An arginine on one strand of the target, a DUF2442 domain-containing protein from Betaproteobacteria, is the landmark of this site: both chains of our antibody Fv meet on it.

Target sequence: MAMSEQSIQAALDKGRQLDQVQPKAIAVRIAATRLILRFDNGAEVTVPVALLPDAVASAVPQDAAHVVIEGGGHHLYWPNLDAGLYIPGLCARATFGELAQAA

Starting design: VH: QVELVQSGAEVKKPGESLKISCKGSGYNFGKYDMGWVRQAPGKGLEWMGEILLKHDAQEYSPSFQGQVTISADKSISTAYLQWSSLKASDTAMYYCARLHGVEGYFDYWGQGTLVTVSS VL: DIALTQPASVSGSPGQSITISCTGTSSDIGGYNSVSWYQQHPGKAPKLMIYEVSKRPSGVSNRFSGSKSGNTASLTISGLQAEDEADYYCSSVSGIYLGIVFGGGTKLTVL

Folding the sequences together gives this model.
Amino acid sequence: MAMSEQSIQAALDKGRQLDQVQPKAIAVRIAATRLILRFDNGAEVTVPVALLPDAVASAVPQDAAHVVIEGGGHHLYWPNLDAGLYIPGLCARATFGELAQAA
Amino acid sequence: QVELVQSGAEVKKPGESLKISCKGSGYNFGKYDMGWVRQAPGKGLEWMGEILLKHDAQEYSPSFQGQVTISADKSISTAYLQWSSLKASDTAMYYCARLHGVEGYFDYWGQGTLVTVSS
Amino acid sequence: DIALTQPASVSGSPGQSITISCTGTSSDIGGYNSVSWYQQHPGKAPKLMIYEVSKRPSGVSNRFSGSKSGNTASLTISGLQAEDEADYYCSSVSGIYLGIVFGGGTKLTVL
């Protein structure tokens, strides 16, 4: 490992700080064409299924639809694919799309 | 109070088109989703699809994809279900129901529209 | 197709408790907390009785309760009354059907 213990601890502290202030996902559903998330602040976000990571987008529908919320409401996990996704990053992309990528 | 009022019963022949309506009142129509549920005579409930009004998007059950069109006009708080060519097997009661789309439940239901398709 | 399995009928006497089961898979009932239950009297629209497994909407009697264990959800009606005689449908989000699915329905008879 190339990082110092102080650098690792700082990254962990930052992660805990973000977890405290970010909205938590409390429900998820995958429909035929969209993934839909509900947050504890009442927000709702959708993403076309075809735009999810390749491991999910190319999976058989049953495996792609079997998704759970983890990490205190900040991560999605697909047990049958062993794939994960950071929800705040997904929300930024769903909100700004190409602008979020270009910035 | 939340109320969903559907258009009246229809008697049609095979091959005819039809558009039925569901008008919502007593709530912010564009902030909730709307689902359509079929019940064939003597049979159970069948989800046909929905419109995600906050997102201007539709989802269809695979059994109904390409068979019906779901739409809405938010300016008059009205959702629609339509067929371009009815079949006798489309004879059923059709309900609209207000949907919590992520949580997957229907909290208020219209009175139903009976569609009868026969020669 | 019926995605969730319910008994075709159940019966009970006034004042008794009854339970209606709803069995699915890990891709619906087992994988989501989206179970809902609907009561339908003859000739009437369905009415929401339970949502998100165990929550009751305002105006629904606390005689109705919901739970799940593994891939099976249950609706329990205590203090059975004649007006409870109706058809009952369970529902869940489904990963297999990529939408919302209903059980086949259970006719409750109050003897």
């Amino acid at each position: 490992m190339a990082m110092s213990e102080q650098s690792i601890q700082a990254a962990l502290d930052k992660g805990r700080q973000l977890d405290q202030v970010q909205p938590k996902a409390i429900a998820v559903r995958i429909a035929a064409t969209r993934l839909i998330l509900r947050f504890d602040n009442g927000a709702e976000v959708t993403v076309p299924v075809a735009l999810l990571p390749d491991a999910v987008a190319s999976a058989v529908p049953q495996d792609a639809a079997h998704v759970v919320i983890e990490g205190g409401g900040h991560h999605l996990y697909w047990p049958n694919l062993d794939a994960g996704l950071y929800i705040p990053g997904l929300c930024a992309r769903a909100t700004f799309g190409e602008l979020a990528q270009a910035a | 109070q939340v109320e969903l009022v559907q258009s009246g019963a229809e008697v049609k022949k095979p091959g005819e088109s039809l558009k039925i309506s569901c008008k919502g009142s007593g709530y912010n129509f564009g902030k909730y989703d709307m689902g359509w549920v079929r019940q064939a005579p003597g049979k159970g409930l069948e989800w046909m699809g929905e419109i995600l009004l906050k997102h201007d998007a539709q989802e269809y059950s695979p059994s109904f994809q390409g068979q019906v069109t779901i739409s809405a006009d938010k300016s008059i708080s009205t959702a629609y279900l339509q067929w371009s060519s009815l079949k006798a097997s489309d004879t059923a009661m059709y309900y609209c129901a207000r949907l919590h789309g992520v949580e997957g439940y229907f909290d208020y239901w219209g009175q139903g529209t009976l569609v009868t398709v026969s020669s | 197709d019926i995605a969730l399995t319910q008994p075709a009928s159940v019966s009970g006497s006034p004042g008794q408790s009854i339970t209606i089961s709803c069995t699915g898979t890990s891709s619906d009932i087992g994988g989501y907390n989206s179970v809902s239950w609907y009561q339908q009297h003859p000739g009437k629209a369905p009415k929401l009785m339970i949502y998100e497994v165990s929550k009751r909407p305002s105006g629904v009697s606390n005689r109705f309760s919901g739970s799940k264990s593994g891939n099976t959800a249950s609706l329990t009606i205590s203090g059975l009354q004649a007006e409870d005689e109706a058809d009952y449908y369970c529902s869940s989000v489904s990963g297999i059907y990529l939408g919302i699915v209903f059980g086949g329905g259970t006719k409750l008879t109050v003897l």

Binder residues are marked HC (heavy chain) or LC (light chain) and numbered sequentially along each chain; unmarked residues are the target's. All structures and binding changes here are computed rather than measured.

That arginine, Arg29, forms a salt bridge with HC Glu50, hydrogen-bonds to the backbone of HC Gly101, and lies against LC Val93 and LC Ile100. Each candidate makes one change to the template, the best design so far.

## Candidate 1: LC G31H

LC G31H replaces a CDR-L1 glycine that has no consistent contact with the target. The model suggests that the change leaves affinity higher than before, and it enters the template. The histidine rests against His66 and hydrogen-bonds to the backbone of Val67. It probably helps by reaching a target loop that glycine cannot.

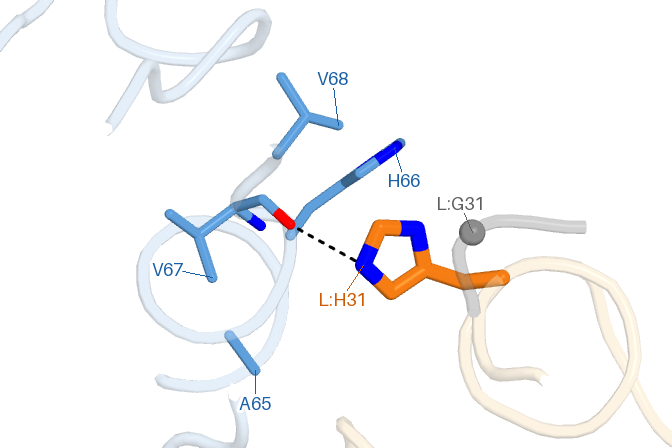
LC G31H, with the old residue in gray, the new in orange, and target Ala65, His66, Val67 and Val68 in blue. In every panel, a dashed line is a polar contact in that particular model; the description keeps to bonds found in a majority of the models.

## Candidate 2: HC E59Y

HC E59Y alters a CDR-H2 glutamate that lies along Ala31, Ala32 and Thr33, hydrogen-bonding to the Thr33 side chain and the backbone from Ala32 to Arg34. The predicted effect on binding is unfavorable, so glutamate stays. Tyrosine still touches both alanines but makes none of those hydrogen bonds. A carboxylate, which can accept several at once, seems better suited to this loop.

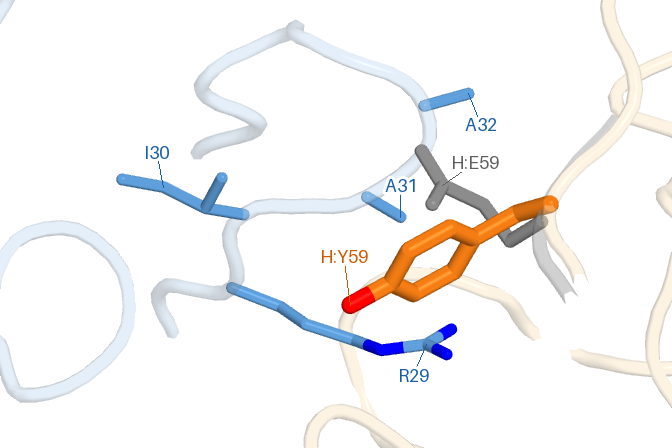
HC E59Y beside target Arg29 to Ala32, with the old binder laid onto the new pose.

## Candidate 3: LC V93L

LC V93L lengthens a CDR-L3 side chain that leans on Arg29. The expectation is that this strengthens binding, and leucine is carried forward. Its partner is still Arg29, while LC Ile100 loses touch with that arginine and LC Tyr32 loses its hydrogen bond to the Ala65 backbone. Leucine may cover the arginine's aliphatic stem better, but the contacts alone do not explain the gain.

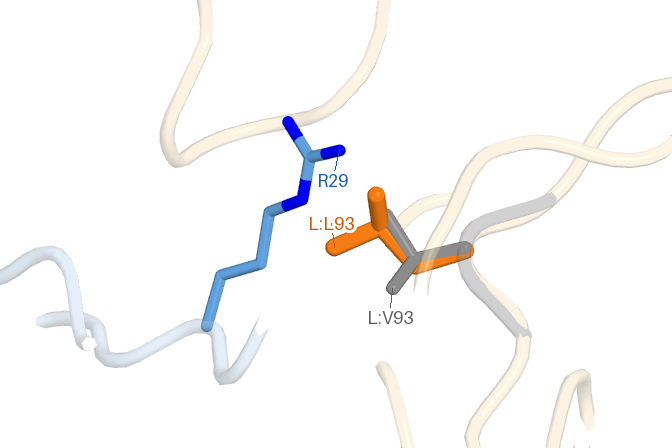
LC V93L next to target Arg29.

## Candidate 4: LC G95N

LC G95N adds a side chain where a CDR-L3 glycine only grazes Pro61, Gln62 and Ala65. The binder is now predicted to bind more readily, and this candidate becomes the template. Asparagine sits against Ala65 and hydrogen-bonds to its backbone, plausibly filling unused space beside this helical stretch.

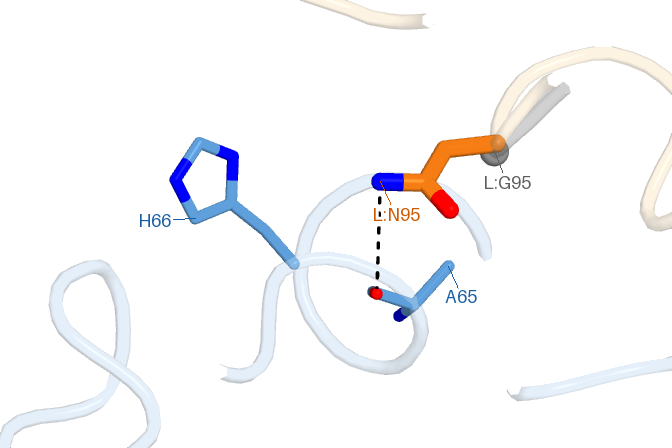
LC G95N with target Ala65 and His66.

## Candidate 5: LC G99R

LC G99R puts arginine in place of a CDR-L3 glycine that just brushes Arg29. The model suggests far lower affinity, and the template keeps glycine. No reliable bound structure emerges, so there are no new contacts to read. A long cation could crowd and repel Arg29, or the loop may need glycine's backbone freedom.

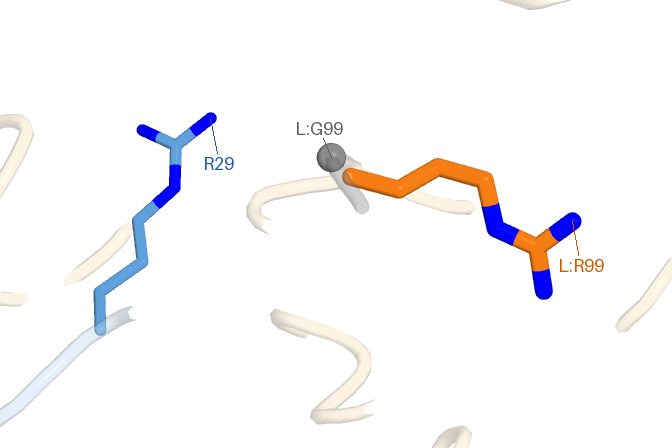
LC G99R near target Arg29, with the variant laid onto the template's pose.

## Candidate 6: HC E103W

HC E103W replaces the CDR-H3 glutamate that forms a salt bridge with Arg38. Evaluated for binding, the change draws a strongly unfavorable prediction and is dropped. The model cannot place this binder with confidence. Losing the charge pair is a likely cause, though the bulk of the indole could also contribute.

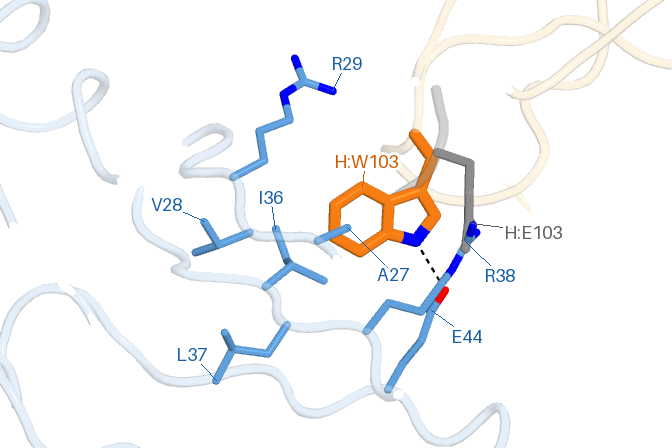
HC E103W among target residues including Ala27, Ile36, Arg38 and Glu44.

## Candidate 7: LC Y32W

LC Y32W enlarges a CDR-L1 ring that skims Val28, Arg29, Ile30 and Ala65. We expect from the model that this weakens binding, so tyrosine remains. Tryptophan settles against Val28 and the HC picks up contacts, but LC Asn95 loses its hydrogen bond to Ala65 and HC Val102 leaves Leu37. The larger ring may gain its contact by disturbing the fit elsewhere.

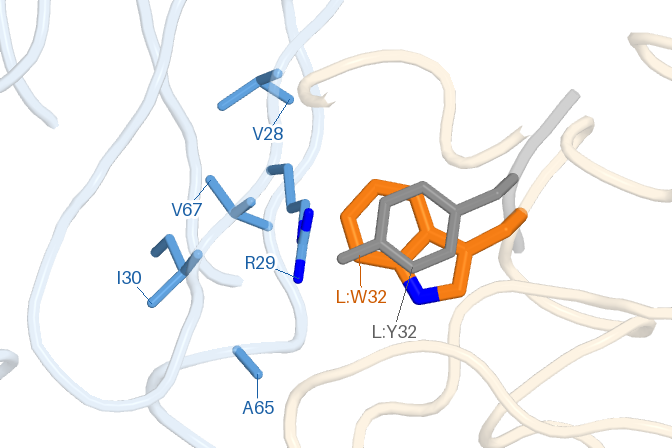
LC Y32W with target Val28, Arg29, Ile30, Ala65 and Val67.

## Candidate 8: LC N95L

LC N95L removes the amide that touches Ala65 and bonds to its backbone. The binder is predicted to bind about as before, and the template retains asparagine. Leucine contacts Ala65 and His66, LC His31 comes off His66, and LC Tyr32 engages Arg29 and the Ile30 backbone. These gains and losses apparently cancel, suggesting that the amide's hydrogen bond is replaceable.

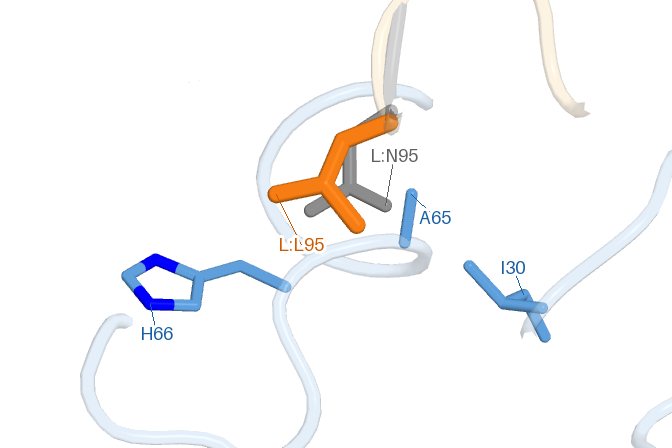
LC N95L beside target Ile30, Ala65 and His66.

## Candidate 9: LC L98I

LC L98I moves the branch point of a CDR-L3 side chain resting on Ala31 and Ala32. The model puts affinity much lower than before, so leucine stays. Isoleucine keeps Ala31 but trades Ala32 for Pro61 and Gln62. Meanwhile LC Asn95 loses its hydrogen bond and LC His31 parts from His66. In this template, the new shape seems to unsettle its neighbors.

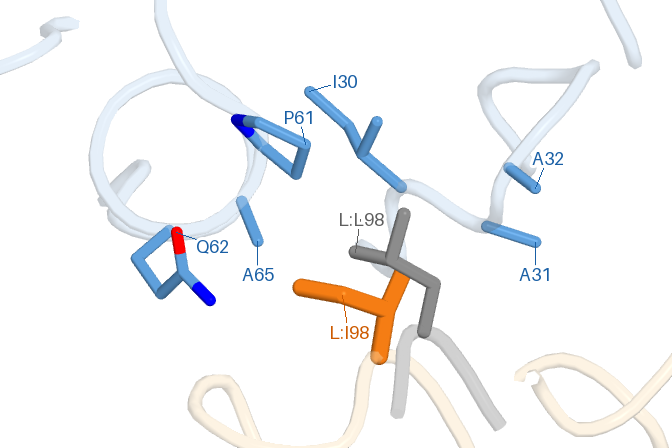
LC L98I with target Ala31, Ala32, Pro61 and Gln62.

## Candidate 10: LC L98V

LC L98V shortens the same leucine over Ala31 and Ala32. The computed call on binding is strongly unfavorable, and the template stands. Valine touches Ala31, Pro61 and Ala65. As with isoleucine, both the Ala32 contact and the LC Asn95 hydrogen bond disappear, which may account for their shared penalty.

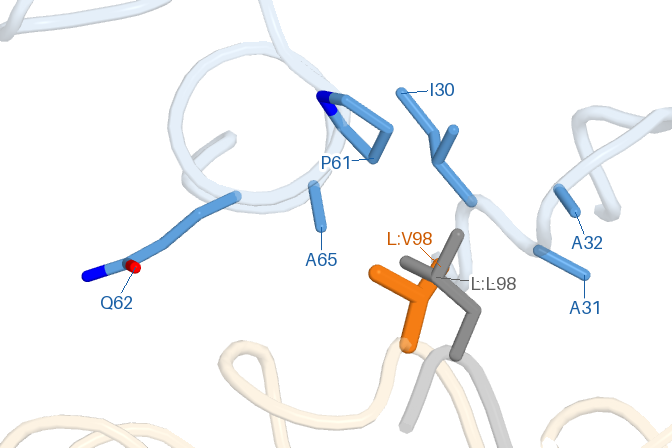
LC L98V with target Ala31, Ala32, Pro61 and Ala65.

## Candidate 11: LC L98H

LC L98H offers a polar ring where leucine meets the two alanines. The expectation is much weaker binding, and the change is set aside. Histidine leaves the alanines, lies against Pro61 and bonds to its backbone, while its own backbone bonds to Arg29. HC Leu52 also slips off Ile36. The new hydrogen bonds probably fail to repay the lost nonpolar packing.

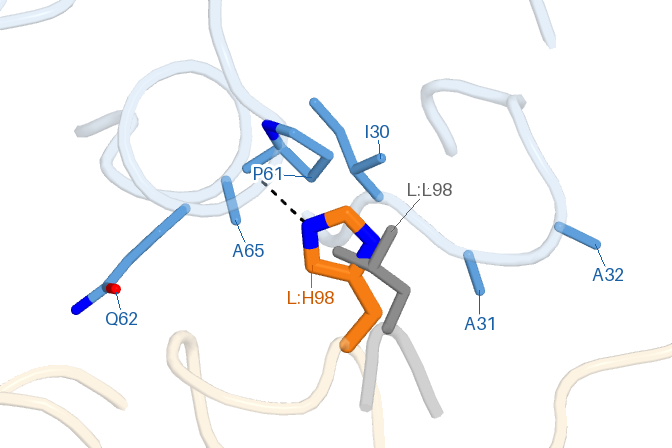
LC L98H near target Ala31, Ala32 and Pro61.

## Candidate 12: HC E50Q

HC E50Q neutralizes the CDR-H2 glutamate that pairs with Arg29. The binder is now predicted to bind far less readily, so glutamate is kept. No dependable placement on the target is found. Because glutamine has nearly the same size and shape, the negative charge is most likely what matters.

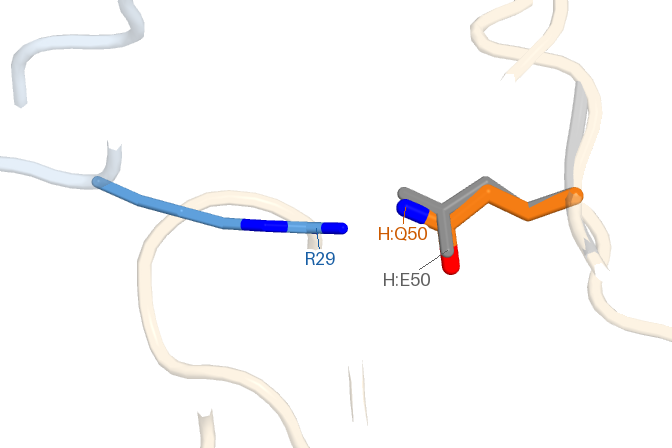
HC E50Q beside target Arg29, with the variant laid onto the template's pose.

## Candidate 13: LC N95F

LC N95F puts an aromatic ring in place of the asparagine that contacts Ala65 and bonds to its backbone. The model suggests higher affinity, and phenylalanine joins the template. The ring covers Ala65 and His66, the backbone of LC Ile96 bonds to Gln62, and LC Leu98 reaches Pro61, although LC His31 gives up His66. Leucine at LC 95 touches the same two residues without benefit, so the gain may come from the broader ring and the way it seats CDR-L3.

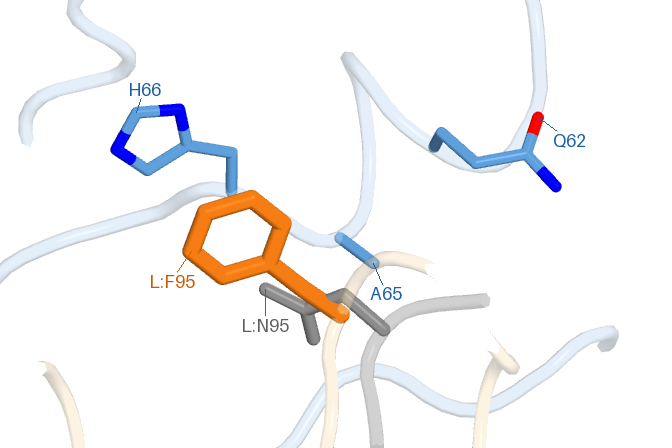
LC N95F with target Gln62, Ala65 and His66.

## Candidate 14: LC F95V

LC F95V swaps the ring lying over Ala65 and His66 for a small branched group. The predicted effect on binding is strongly unfavorable, so phenylalanine remains. Valine reaches only Ala65. LC His31 regains His66, but LC Ile96 lets go of Gln62 and LC Leu98 of Pro61. Nonpolar character without enough reach appears insufficient here.

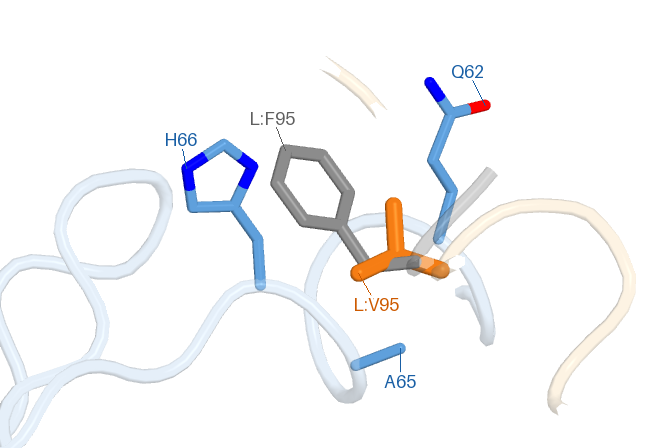
LC F95V with target Gln62, Ala65 and His66.

## Candidate 15: LC L98I

LC L98I returns on the template carrying LC Phe95, where the leucine now rests on Pro61 and Gln62. Binding is expected to be roughly unchanged, and leucine is retained. Isoleucine holds both partners and adds Ala31 and Ala65. The contrast with candidate 9 shows that a change depends on its surroundings: perhaps it is tolerated because there is no Ala32 contact or LC Asn95 hydrogen bond left to lose.

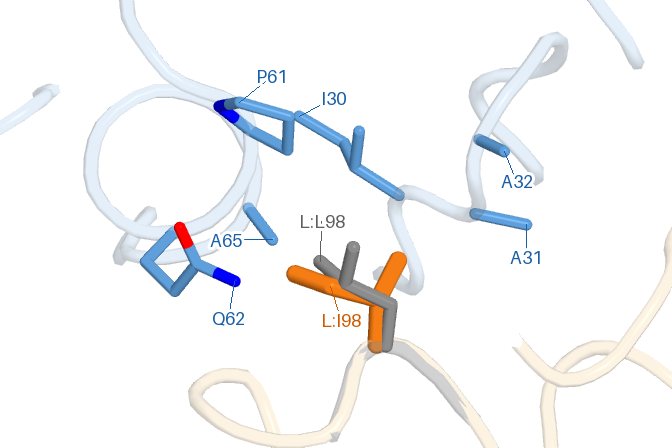
LC L98I beside target Ala31, Pro61, Gln62 and Ala65.

## Candidate 16: LC L98W

LC L98W brings a large indole to the spot where leucine meets Pro61 and Gln62. The binder is predicted to bind much less readily, and the template is unchanged. Tryptophan spreads over Ala31, Ala32 and Pro61 but misses Gln62, and LC Ile96 loses its backbone hydrogen bond to that glutamine. The extra bulk may push CDR-L3 out of position.

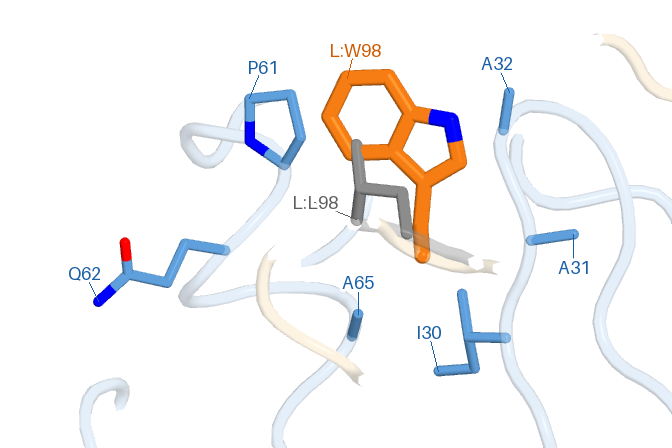
LC L98W with target Ala31, Ala32, Pro61 and Gln62.

## What the predictions favor

The best design overall is candidate 13, which carries LC G31H/V93L/G95F and is predicted to bind far better than the starting design.

Final sequence: VH: QVELVQSGAEVKKPGESLKISCKGSGYNFGKYDMGWVRQAPGKGLEWMGEILLKHDAQEYSPSFQGQVTISADKSISTAYLQWSSLKASDTAMYYCARLHGVEGYFDYWGQGTLVTVSS VL: DIALTQPASVSGSPGQSITISCTGTSSDIGHYNSVSWYQQHPGKAPKLMIYEVSKRPSGVSNRFSGSKSGNTASLTISGLQAEDEADYYCSSLSFIYLGIVFGGGTKLTVL

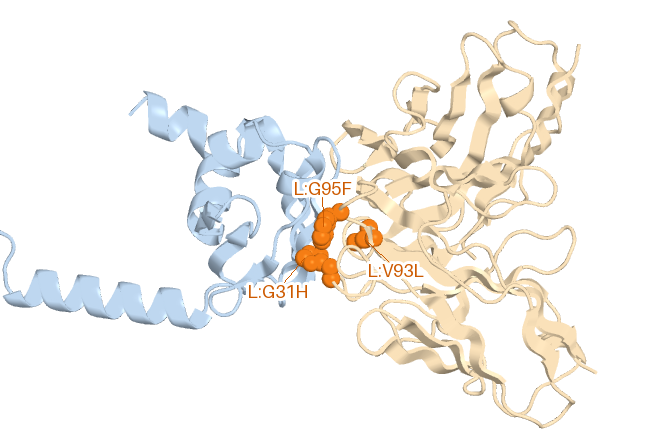
The whole final complex, with the target in pale blue, the binder in pale orange and the side chains of LC G31H/V93L/G95F as orange spheres.

On the HC, the predictions favor glutamates: HC Glu50 opposite Arg29, HC Glu103 opposite Arg38, and HC Glu59 hydrogen-bonding along Ala32 to Arg34. HC Leu52 and HC Val102 add nonpolar contact over the strands around Ile36, though neither is varied here.

On the LC, they favor histidine at 31 to reach the Val67 backbone, leucine at 93 against Arg29, and phenylalanine at 95 across Ala65 and His66. LC 98 is best served by a medium-sized nonpolar side chain. Leucine suits both settings examined, whereas isoleucine matches it only alongside LC Phe95.

The predictions argue against removing those glutamates' charges, replacing LC Gly99 with arginine, shrinking LC 95 or LC 98 to valine, placing histidine at LC 98, or fitting tryptophan into LC 32 or LC 98.